The starting design is a 69-residue helical minibinder that rests its first and third helices against a CDGSH iron-sulfur domain-containing protein from Actinomycetes. Every structure and every effect on binding described here comes from computation, not experiment.

Target sequence: MSAEHAPVVLTPCPDGPILVRGDVEIRDAAGRTVPRRRATVALCRCGASGIKPFCDGSHKAIGFRTDDEVPRPDEPVPAPGPRAEHGGGAS

Starting binder sequence: SPLAYVEQEKMTTLFMAEQIMKRTKDKRVRRLAARIYKLVDKMGMSGMKKIERYLDIIEKVWEEVLRQQ

Computed backbone of the complex, before any changes:
């Protein structure tokens, strides 16, 4: 009964938003469904957008930086660093 | 708000174009994405319909790039 669909793809953009491609429901901060208009949207992860959850370019203005390494199962998890560049100073 | 919508569509277009430029091995595709980026980056409210059309194009290119990864 479950239909097989193309996967939803999330692509973190270095120093920027997360691109989300696929048939997903987006809701605003009040929990209201935002009408679907596109297969792809850019979601804020820097915390500074004036139109959350969507990117408005504020990440550039605040110098948001990322290190987009994903821990692998067979590698030690990197310790959280004291580095301001990585530690959410951009959000 | 209409301004928020334009900003959202614009950012989506610009970031897909940047990702395409970084990932594609096809020089013609890279040049197209770069051109779209430059045009859309300068657009505001009056360019909303053009932004939507460029987003349609860029979305198809992005889908193709993802399939080739």
């Amino acid at each position: 009964m479950s239909a097989e669909h193309a996967p939803v793809v999330l692509t973190p953009c270095p120093d920027g938003p997360i691109l989300v491609r696929g048939d997903v429901e987006i809701r605003d901060a009040a929990g209201r469904t935002v009408p679907r208009r596109r297969a792809t949207v850019a979601l804020c992860r820097c915390g500074a957008s004036g139109i959350k959850p969507f990117c408005d370019g504020s990440h550039k203005a605040i110098g948001f930086r990322t290190d987009d390494e994903v821990p692998r199962p067979d590698e030690p998890v990197p310790a959280p660093g004291p580095r301001a560049e990585h530690g959410g100073g951009a959000s | 708000s209409p301004l928020a919508y334009v900003e959202q569509e614009k950012m989506t277009t610009l970031f897909m174009a940047e990702q395409i430029m970084k990932r594609t091995k096809d020089k013609r595709v890279r040049r197209l994405a770069a051109r779209i980026y430059k045009l859309v980056d300068k657009m505001g409210m009056s360019g909303m319909k053009k932004i939507e059309r460029y987003l349609d194009i860029i979305e198809k290119v992005w889908e193709e790039v993802l399939r080739q990864q």

On binder helix 1, Gln8 and Met11 lie against the target loop from Phe54 to Gly57, Thr12 meets a target strand, and Phe15 sits among target Cys13, Pro17, Leu19 and His59. Binder Glu9 and Asp56 both form salt bridges with target Arg38. On helix 3, binder Glu59 hydrogen-bonds to the target backbone, Trp62 covers target Thr11, and Glu63 pairs with target Arg21. This design is the first incumbent, the best so far, against which a candidate is judged.

## Candidate 1: p.Arg23Val

In the p.Arg23Val variant, the binder's predicted hold on the target is weaker. Binder Arg23, on helix 1, only grazes target Thr11, and the variant cannot be placed reliably, so contacts explain little. Valine's poor fit to helices may contribute.

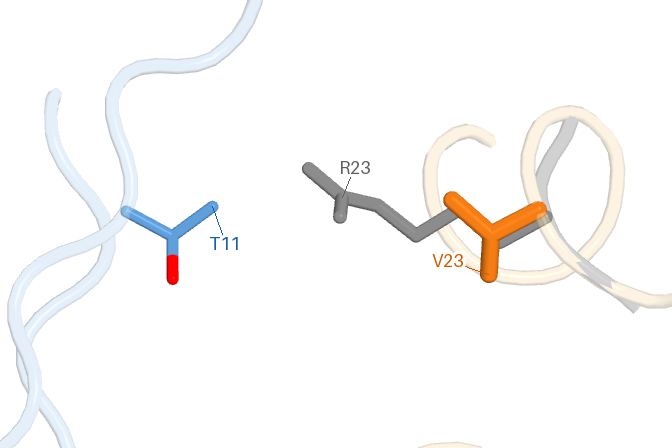
The p.Arg23Val site near target Thr11, with the old side chain gray, the new one orange and target residues blue. In every panel, a dashed line is a polar contact in that particular model; some don't hold up in repeat predictions, and the text doesn't count them.

## Candidate 2: p.Gln8Met and p.Glu9Arg

With p.Gln8Met and p.Glu9Arg, the binder is predicted to grip the target far worse. In the incumbent, Gln8 lies against target Phe54 and Glu9 pairs with target Arg38. The new arrangement is uncertain. Reversing the charge plausibly turns attraction into repulsion, though the two mutations' effects cannot be separated here.

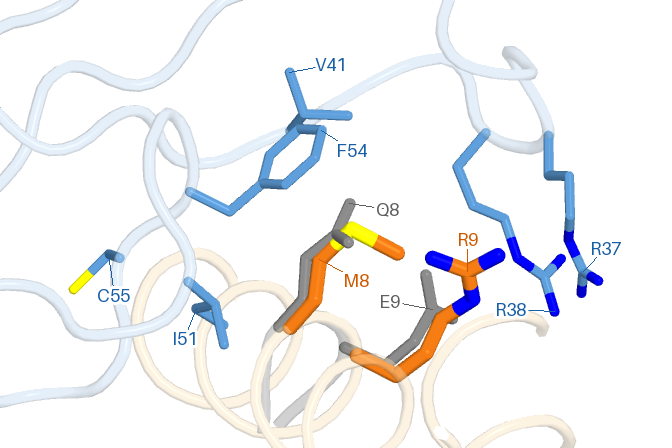
Mutations p.Gln8Met and p.Glu9Arg, with target residues including Arg38 and Phe54.

## Candidate 3: p.Met11Glu and p.Gln19Glu

In silico, the affinity of the variant with p.Met11Glu and p.Gln19Glu declines relative to the incumbent. Binder Met11 covers target Cys55, Asp56 and Gly57, while binder Gln19 touches target Cys13. No dependable pose emerges, but either carboxylate could be costly to bury, and the one at position 11 would face an acidic target residue.

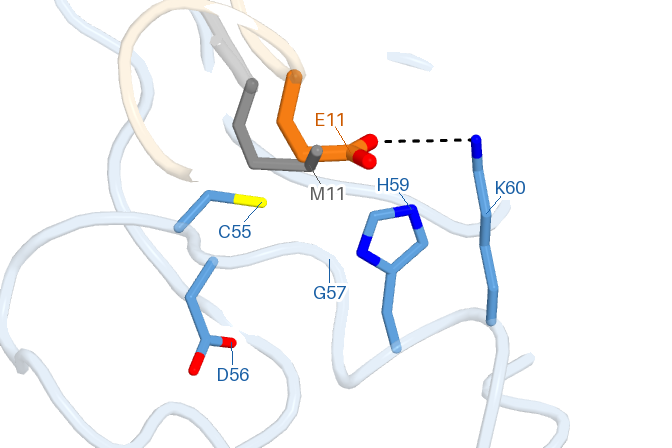
Mutation p.Met11Glu beside target Cys55, Asp56, Gly57, His59 and Lys60.

## Candidate 4: p.Glu7Phe and p.Met11Tyr

Given p.Glu7Phe and p.Met11Tyr, the variant is expected to fall short of the incumbent in binding. Binder Glu7 sits near the like charge of target Asp56, on the loop that binder Met11 also contacts. Two aromatic rings may crowd this loop enough to outweigh any relief from repulsion, although their placement is unresolved.

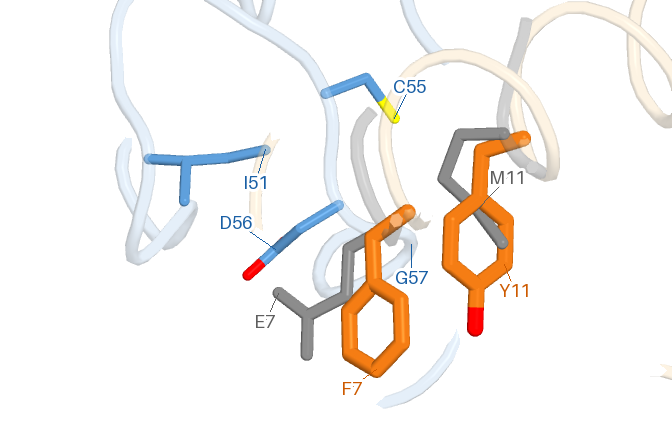
Mutations p.Glu7Phe and p.Met11Tyr with target Ile51, Cys55, Asp56 and Gly57.

## Candidate 5: p.Glu52Arg

The p.Glu52Arg variant is modelled to bind less tightly than the incumbent. Binder Glu52, on helix 3, makes only glancing contact with target Arg38, and the variant has no trustworthy pose. Charges act at a distance, so an arginine near target Arg37 and Arg38 is probably unwelcome.

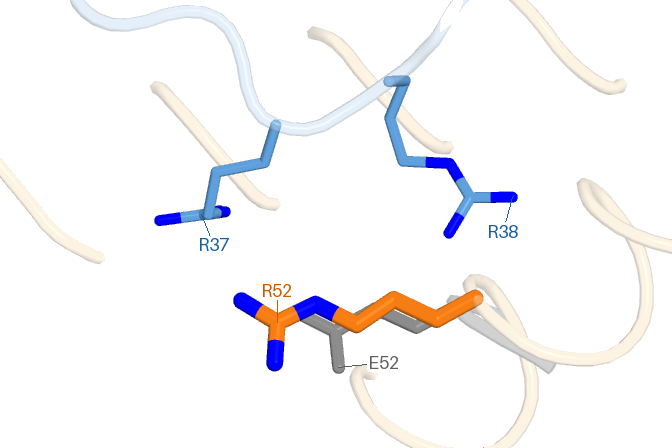
Mutation p.Glu52Arg near target Arg37 and Arg38.

## Candidate 6: p.Thr12Asp

Mutation p.Thr12Asp leaves the binder's predicted hold looser than the incumbent's. Binder Thr12 fits against the target strand at Thr40 and Val41. Where aspartate would sit is unclear, but it lacks threonine's methyl group and would likely have to shed water to occupy the same spot.

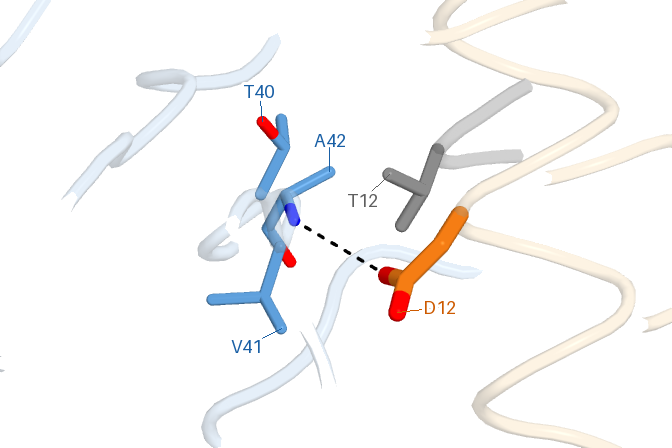
Mutation p.Thr12Asp beside target Thr40, Val41 and Ala42.

## Candidate 7: p.Gln19Leu

In the p.Gln19Leu variant, the computed hold on the target is weaker. Binder Gln19 reaches from helix 1 to target Cys13, whereas leucine's contacts cannot be assigned. Its shorter, branched shape may fit less well: added hydrophobicity does not guarantee better packing.

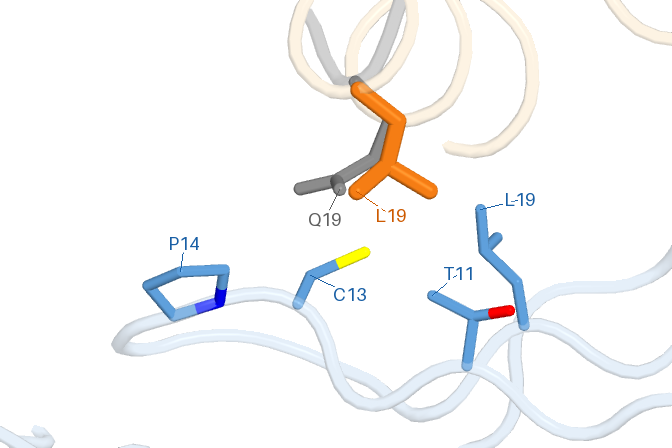
Mutation p.Gln19Leu among target Thr11, Cys13, Pro14 and Leu19.

## Candidate 8: p.Gln8Leu

With p.Gln8Leu, the binder is expected to grip the target worse. Binder Gln8 leans on target Phe54, seemingly a good partner for leucine, yet the variant finds no convincing pose. Both candidates with a nonpolar residue here lose ground, which suggests that the amide suits this site.

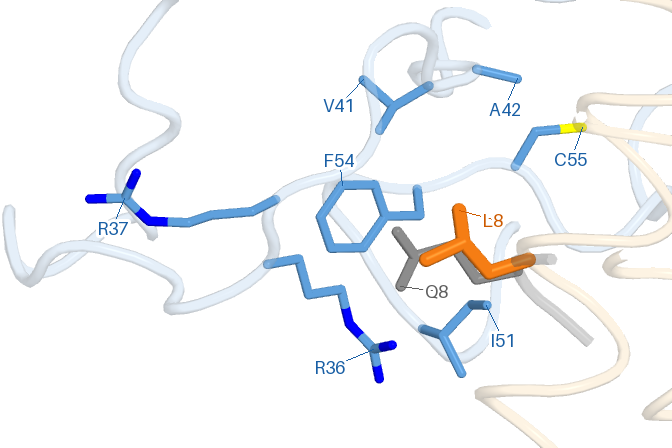
Mutation p.Gln8Leu with nearby target residues, including Val41, Ile51 and Phe54.

## Candidate 9: p.Thr12Phe and p.Phe15Arg

In silico, the variant carrying p.Thr12Phe and p.Phe15Arg drops far below the incumbent in affinity. Binder Thr12 lies against target Thr40 and Val41, and binder Phe15 occupies the largely nonpolar patch around target Pro17 and Leu19. Without a reliable structure, crowding at the first site and a buried charge at the second are both possible causes.

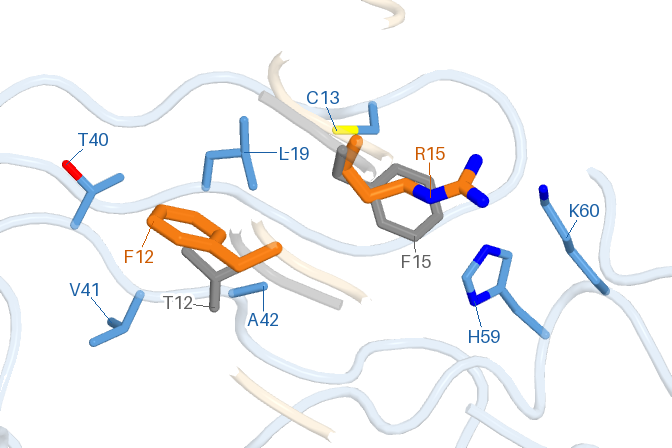
Mutations p.Thr12Phe and p.Phe15Arg, with target residues including Cys13, Leu19, Thr40 and Val41.

## Candidate 10: p.Met11Lys

Given p.Met11Lys, the variant is expected to fall far short of the incumbent in binding. Lysine might seem a natural partner for target Asp56, but no credible complex results. Binder Met11 also covers target Cys55 and Gly57, so the loop apparently prefers a flexible, uncharged side chain, consistent with the glutamate and tyrosine candidates.

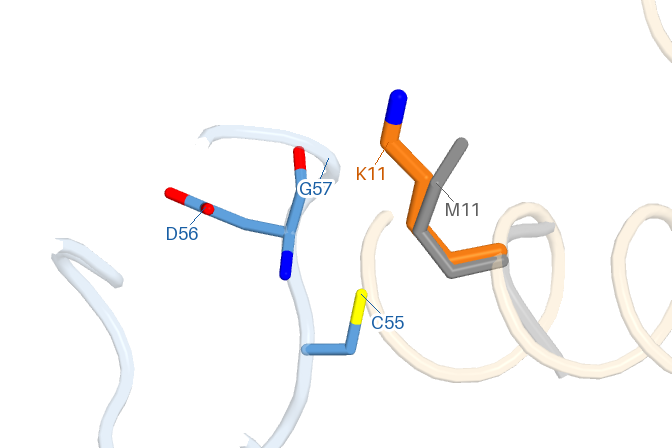
The p.Met11Lys variant laid onto the earlier design's pose, beside target Cys55, Asp56 and Gly57.

## Candidate 11: p.Glu7Trp

The p.Glu7Trp variant is predicted to bind less tightly than the incumbent. Replacing binder Glu7 removes a negative charge beside target Asp56, but the ring's position remains uncertain. As with phenylalanine at this site, bulk may be the difficulty.

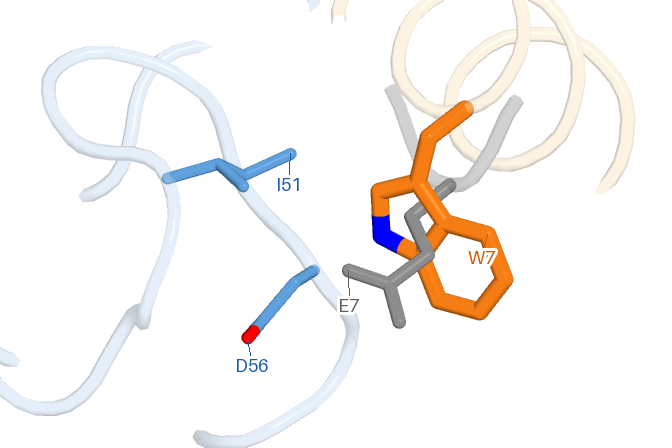
Mutation p.Glu7Trp near target Ile51 and Asp56.

## Candidate 12: p.Phe15Trp

Mutation p.Phe15Trp leaves the modelled hold looser than the incumbent's. Binder Phe15 is already hemmed in by target Cys13, Pro17, Leu19 and His59. The variant's geometry is not established, but a double ring may be more than this space accepts.

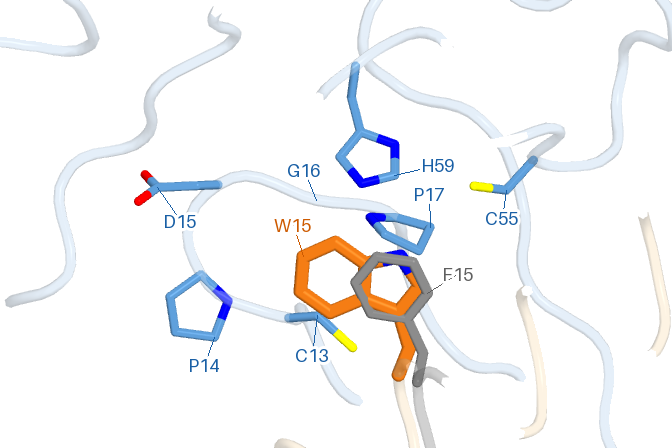
Mutation p.Phe15Trp with surrounding target residues, including Cys13, Pro17 and His59.

## Candidate 13: p.Tyr37Glu

In the p.Tyr37Glu variant, the binder's predicted hold is weaker. Binder Tyr37, on helix 2, just brushes target Lys60. Glutamate could in principle pair with that lysine, but no reliable pose supports such a bridge, and the contacts leave the loss unexplained.

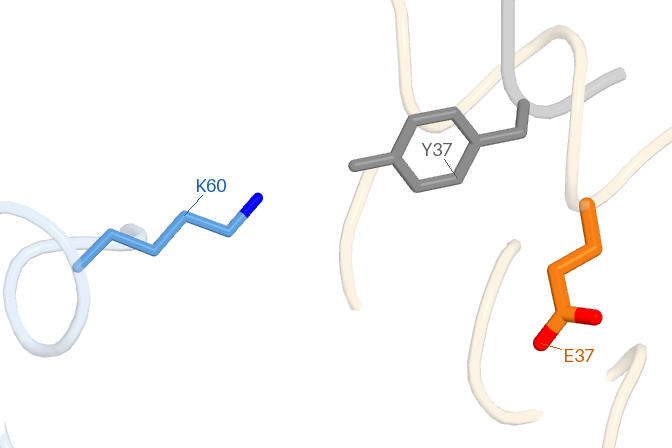
Mutation p.Tyr37Glu near target Lys60.

## Candidate 14: p.Glu18Gln

With p.Glu18Gln, the binder is predicted to grip the target better. Binder Glu18, on helix 1, has no lasting target contact. Glutamine lightly touches target Cys13, and neighbouring binder Gln19 gains packing against target Leu19. Removing a charge at the rim of a nonpolar patch may let the helix settle more easily. This candidate becomes the incumbent.

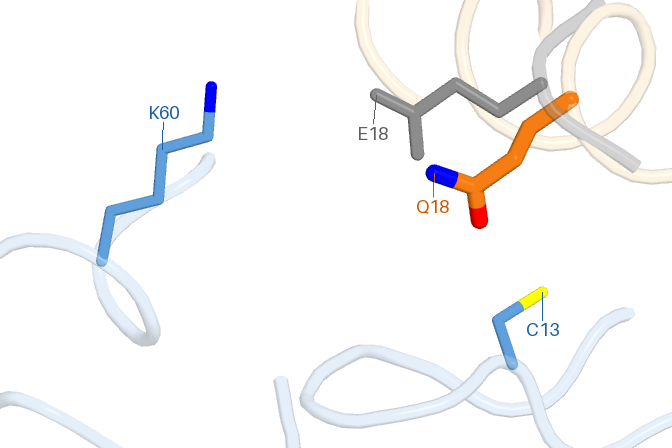
Mutation p.Glu18Gln with target Cys13 and Lys60.

## Candidate 15: p.Phe15His and p.Leu55Gly

In silico, adding p.Phe15His and p.Leu55Gly improves affinity greatly over the incumbent. Binder His15 keeps phenylalanine's contacts with target Cys13, Pro17 and Leu19 but gives up target Gly16 and His59. On helix 3, binder Leu55 rests against target Arg38, whereas the glycine replacing it hydrogen-bonds to that arginine through its backbone.

Elsewhere, binder Asp56 gains a salt bridge to target Arg37, and binder Trp62 reaches target Leu19 as binder Gln19 lets go of it. Smaller side chains may allow a closer approach, but neither mutation is tested alone, so neither can take the credit. Both pass into the new incumbent.

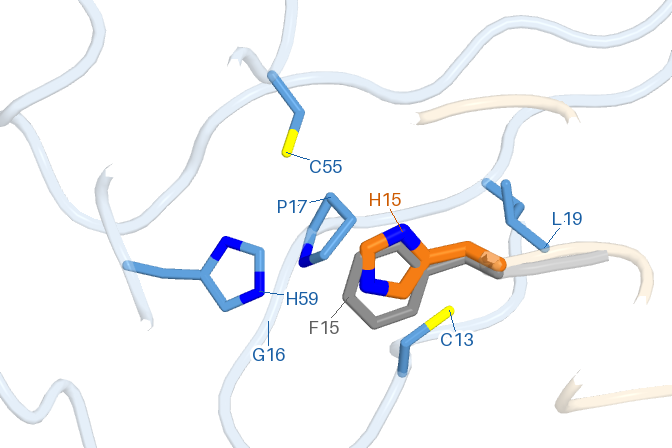
Mutation p.Phe15His among target Cys13, Gly16, Pro17, Leu19, Cys55 and His59.

## Candidate 16: p.Lys22Leu

Given p.Lys22Leu, the variant is expected to surpass the incumbent in binding. Binder Lys22 skims target Pro14, leucine makes no persistent contact, and binder Met16 loses its packing against target Leu19. These contacts do not account for the gain; leucine may instead stabilize helix 1. The mutation is carried forward.

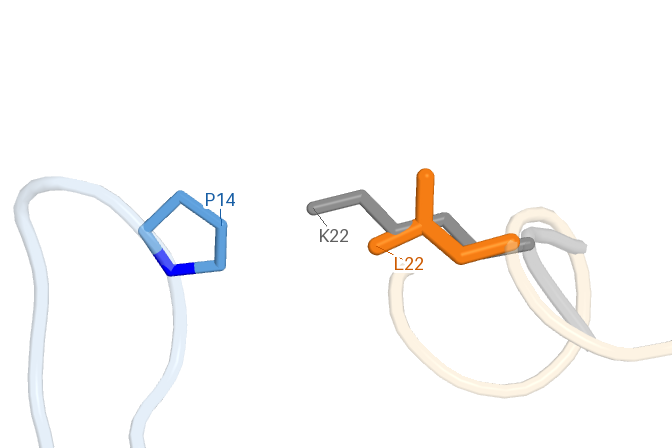
Mutation p.Lys22Leu near target Pro14.

## Candidate 17: p.Trp62Leu

The p.Trp62Leu variant is computed to bind less tightly than the incumbent. Binder Trp62 spans target Thr11, Leu19 and Thr40, while leucine scarcely reaches target Arg21. Binder Glu59 gains a hydrogen bond to target Thr40 but loses one to the backbone of target Ala39. Binder Gln19 and Glu63 also lose their packing against target Thr11 and Arg21, respectively. The broad ring appears to seat helix 3 across the target's strands, and it stays.

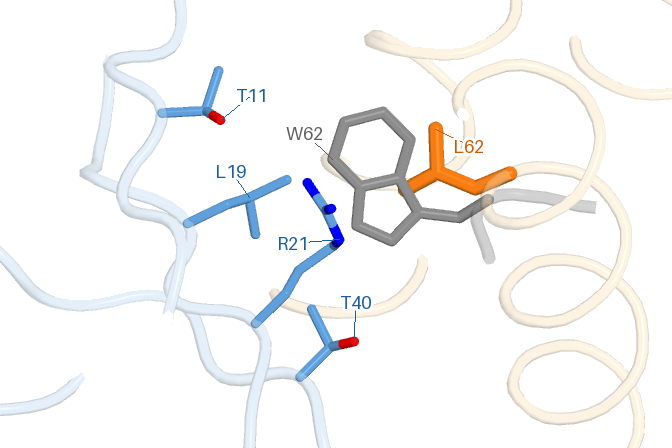
Mutation p.Trp62Leu with target Thr11, Leu19, Arg21 and Thr40.

## Candidate 18: p.Glu7Met and p.Asp41Thr

Together, p.Glu7Met and p.Asp41Thr leave the predicted hold about as it is in the incumbent. Binder Met7 keeps the contact with target Asp56 without the like charge, and binder position 41, on helix 2, has no stable target contact before or after. Unless the two effects cancel, that repulsion seems to cost little. Neither mutation is kept.

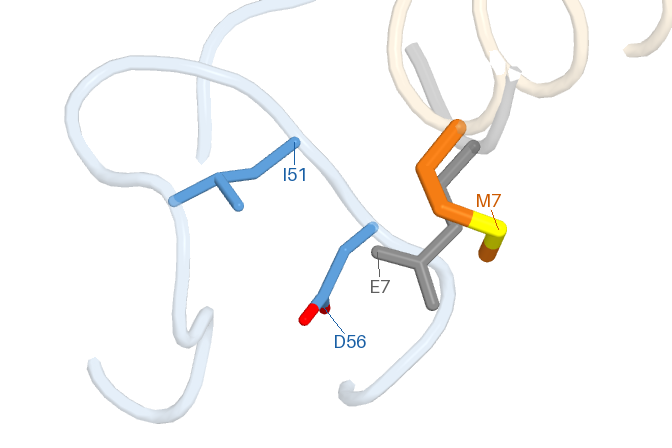
Mutation p.Glu7Met beside target Ile51 and Asp56.

## What the predictions favor

The best design overall is candidate 16, which carries p.Phe15His, p.Glu18Gln, p.Lys22Leu and p.Leu55Gly. It is predicted to bind far better than the start, and its interface is modelled with confidence.

Final binder sequence: SPLAYVEQEKMTTLHMAQQIMLRTKDKRVRRLAARIYKLVDKMGMSGMKKIERYGDIIEKVWEEVLRQQ

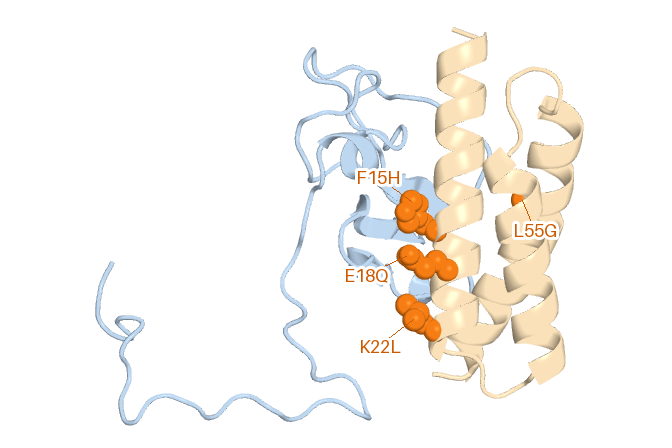
The whole final complex, with the target pale blue, the binder pale orange and the side chains that differ from the start as orange spheres.

On binder helix 1, the predictions favor modest size and close fit: glutamine at 8 against target Phe54, methionine at 11 over the target's Cys55 to Gly57 loop, threonine at 12 against the target strand, and glutamine at 19 beside target Cys13. Binder position 15 suits a single ring, and positions 18 and 22 do better with uncharged glutamine and leucine.

Facing target Arg21, Arg37 and Arg38, they favor acidic side chains, supplied by binder Glu9, Glu52, Asp56, Glu59 and Glu63. Helix 3 also calls for a broad aromatic at 62, and does well with glycine at 55 when histidine occupies 15. On helix 2, Tyr37 is worth keeping, and in the final model it hydrogen-bonds to target Lys60.

The predictions argue against positive charge near target Arg38 and, on the binder, against charged or bulkier residues at 11, 12 and 15, aromatic rings at 7, and leucine at 8, 19 or 62.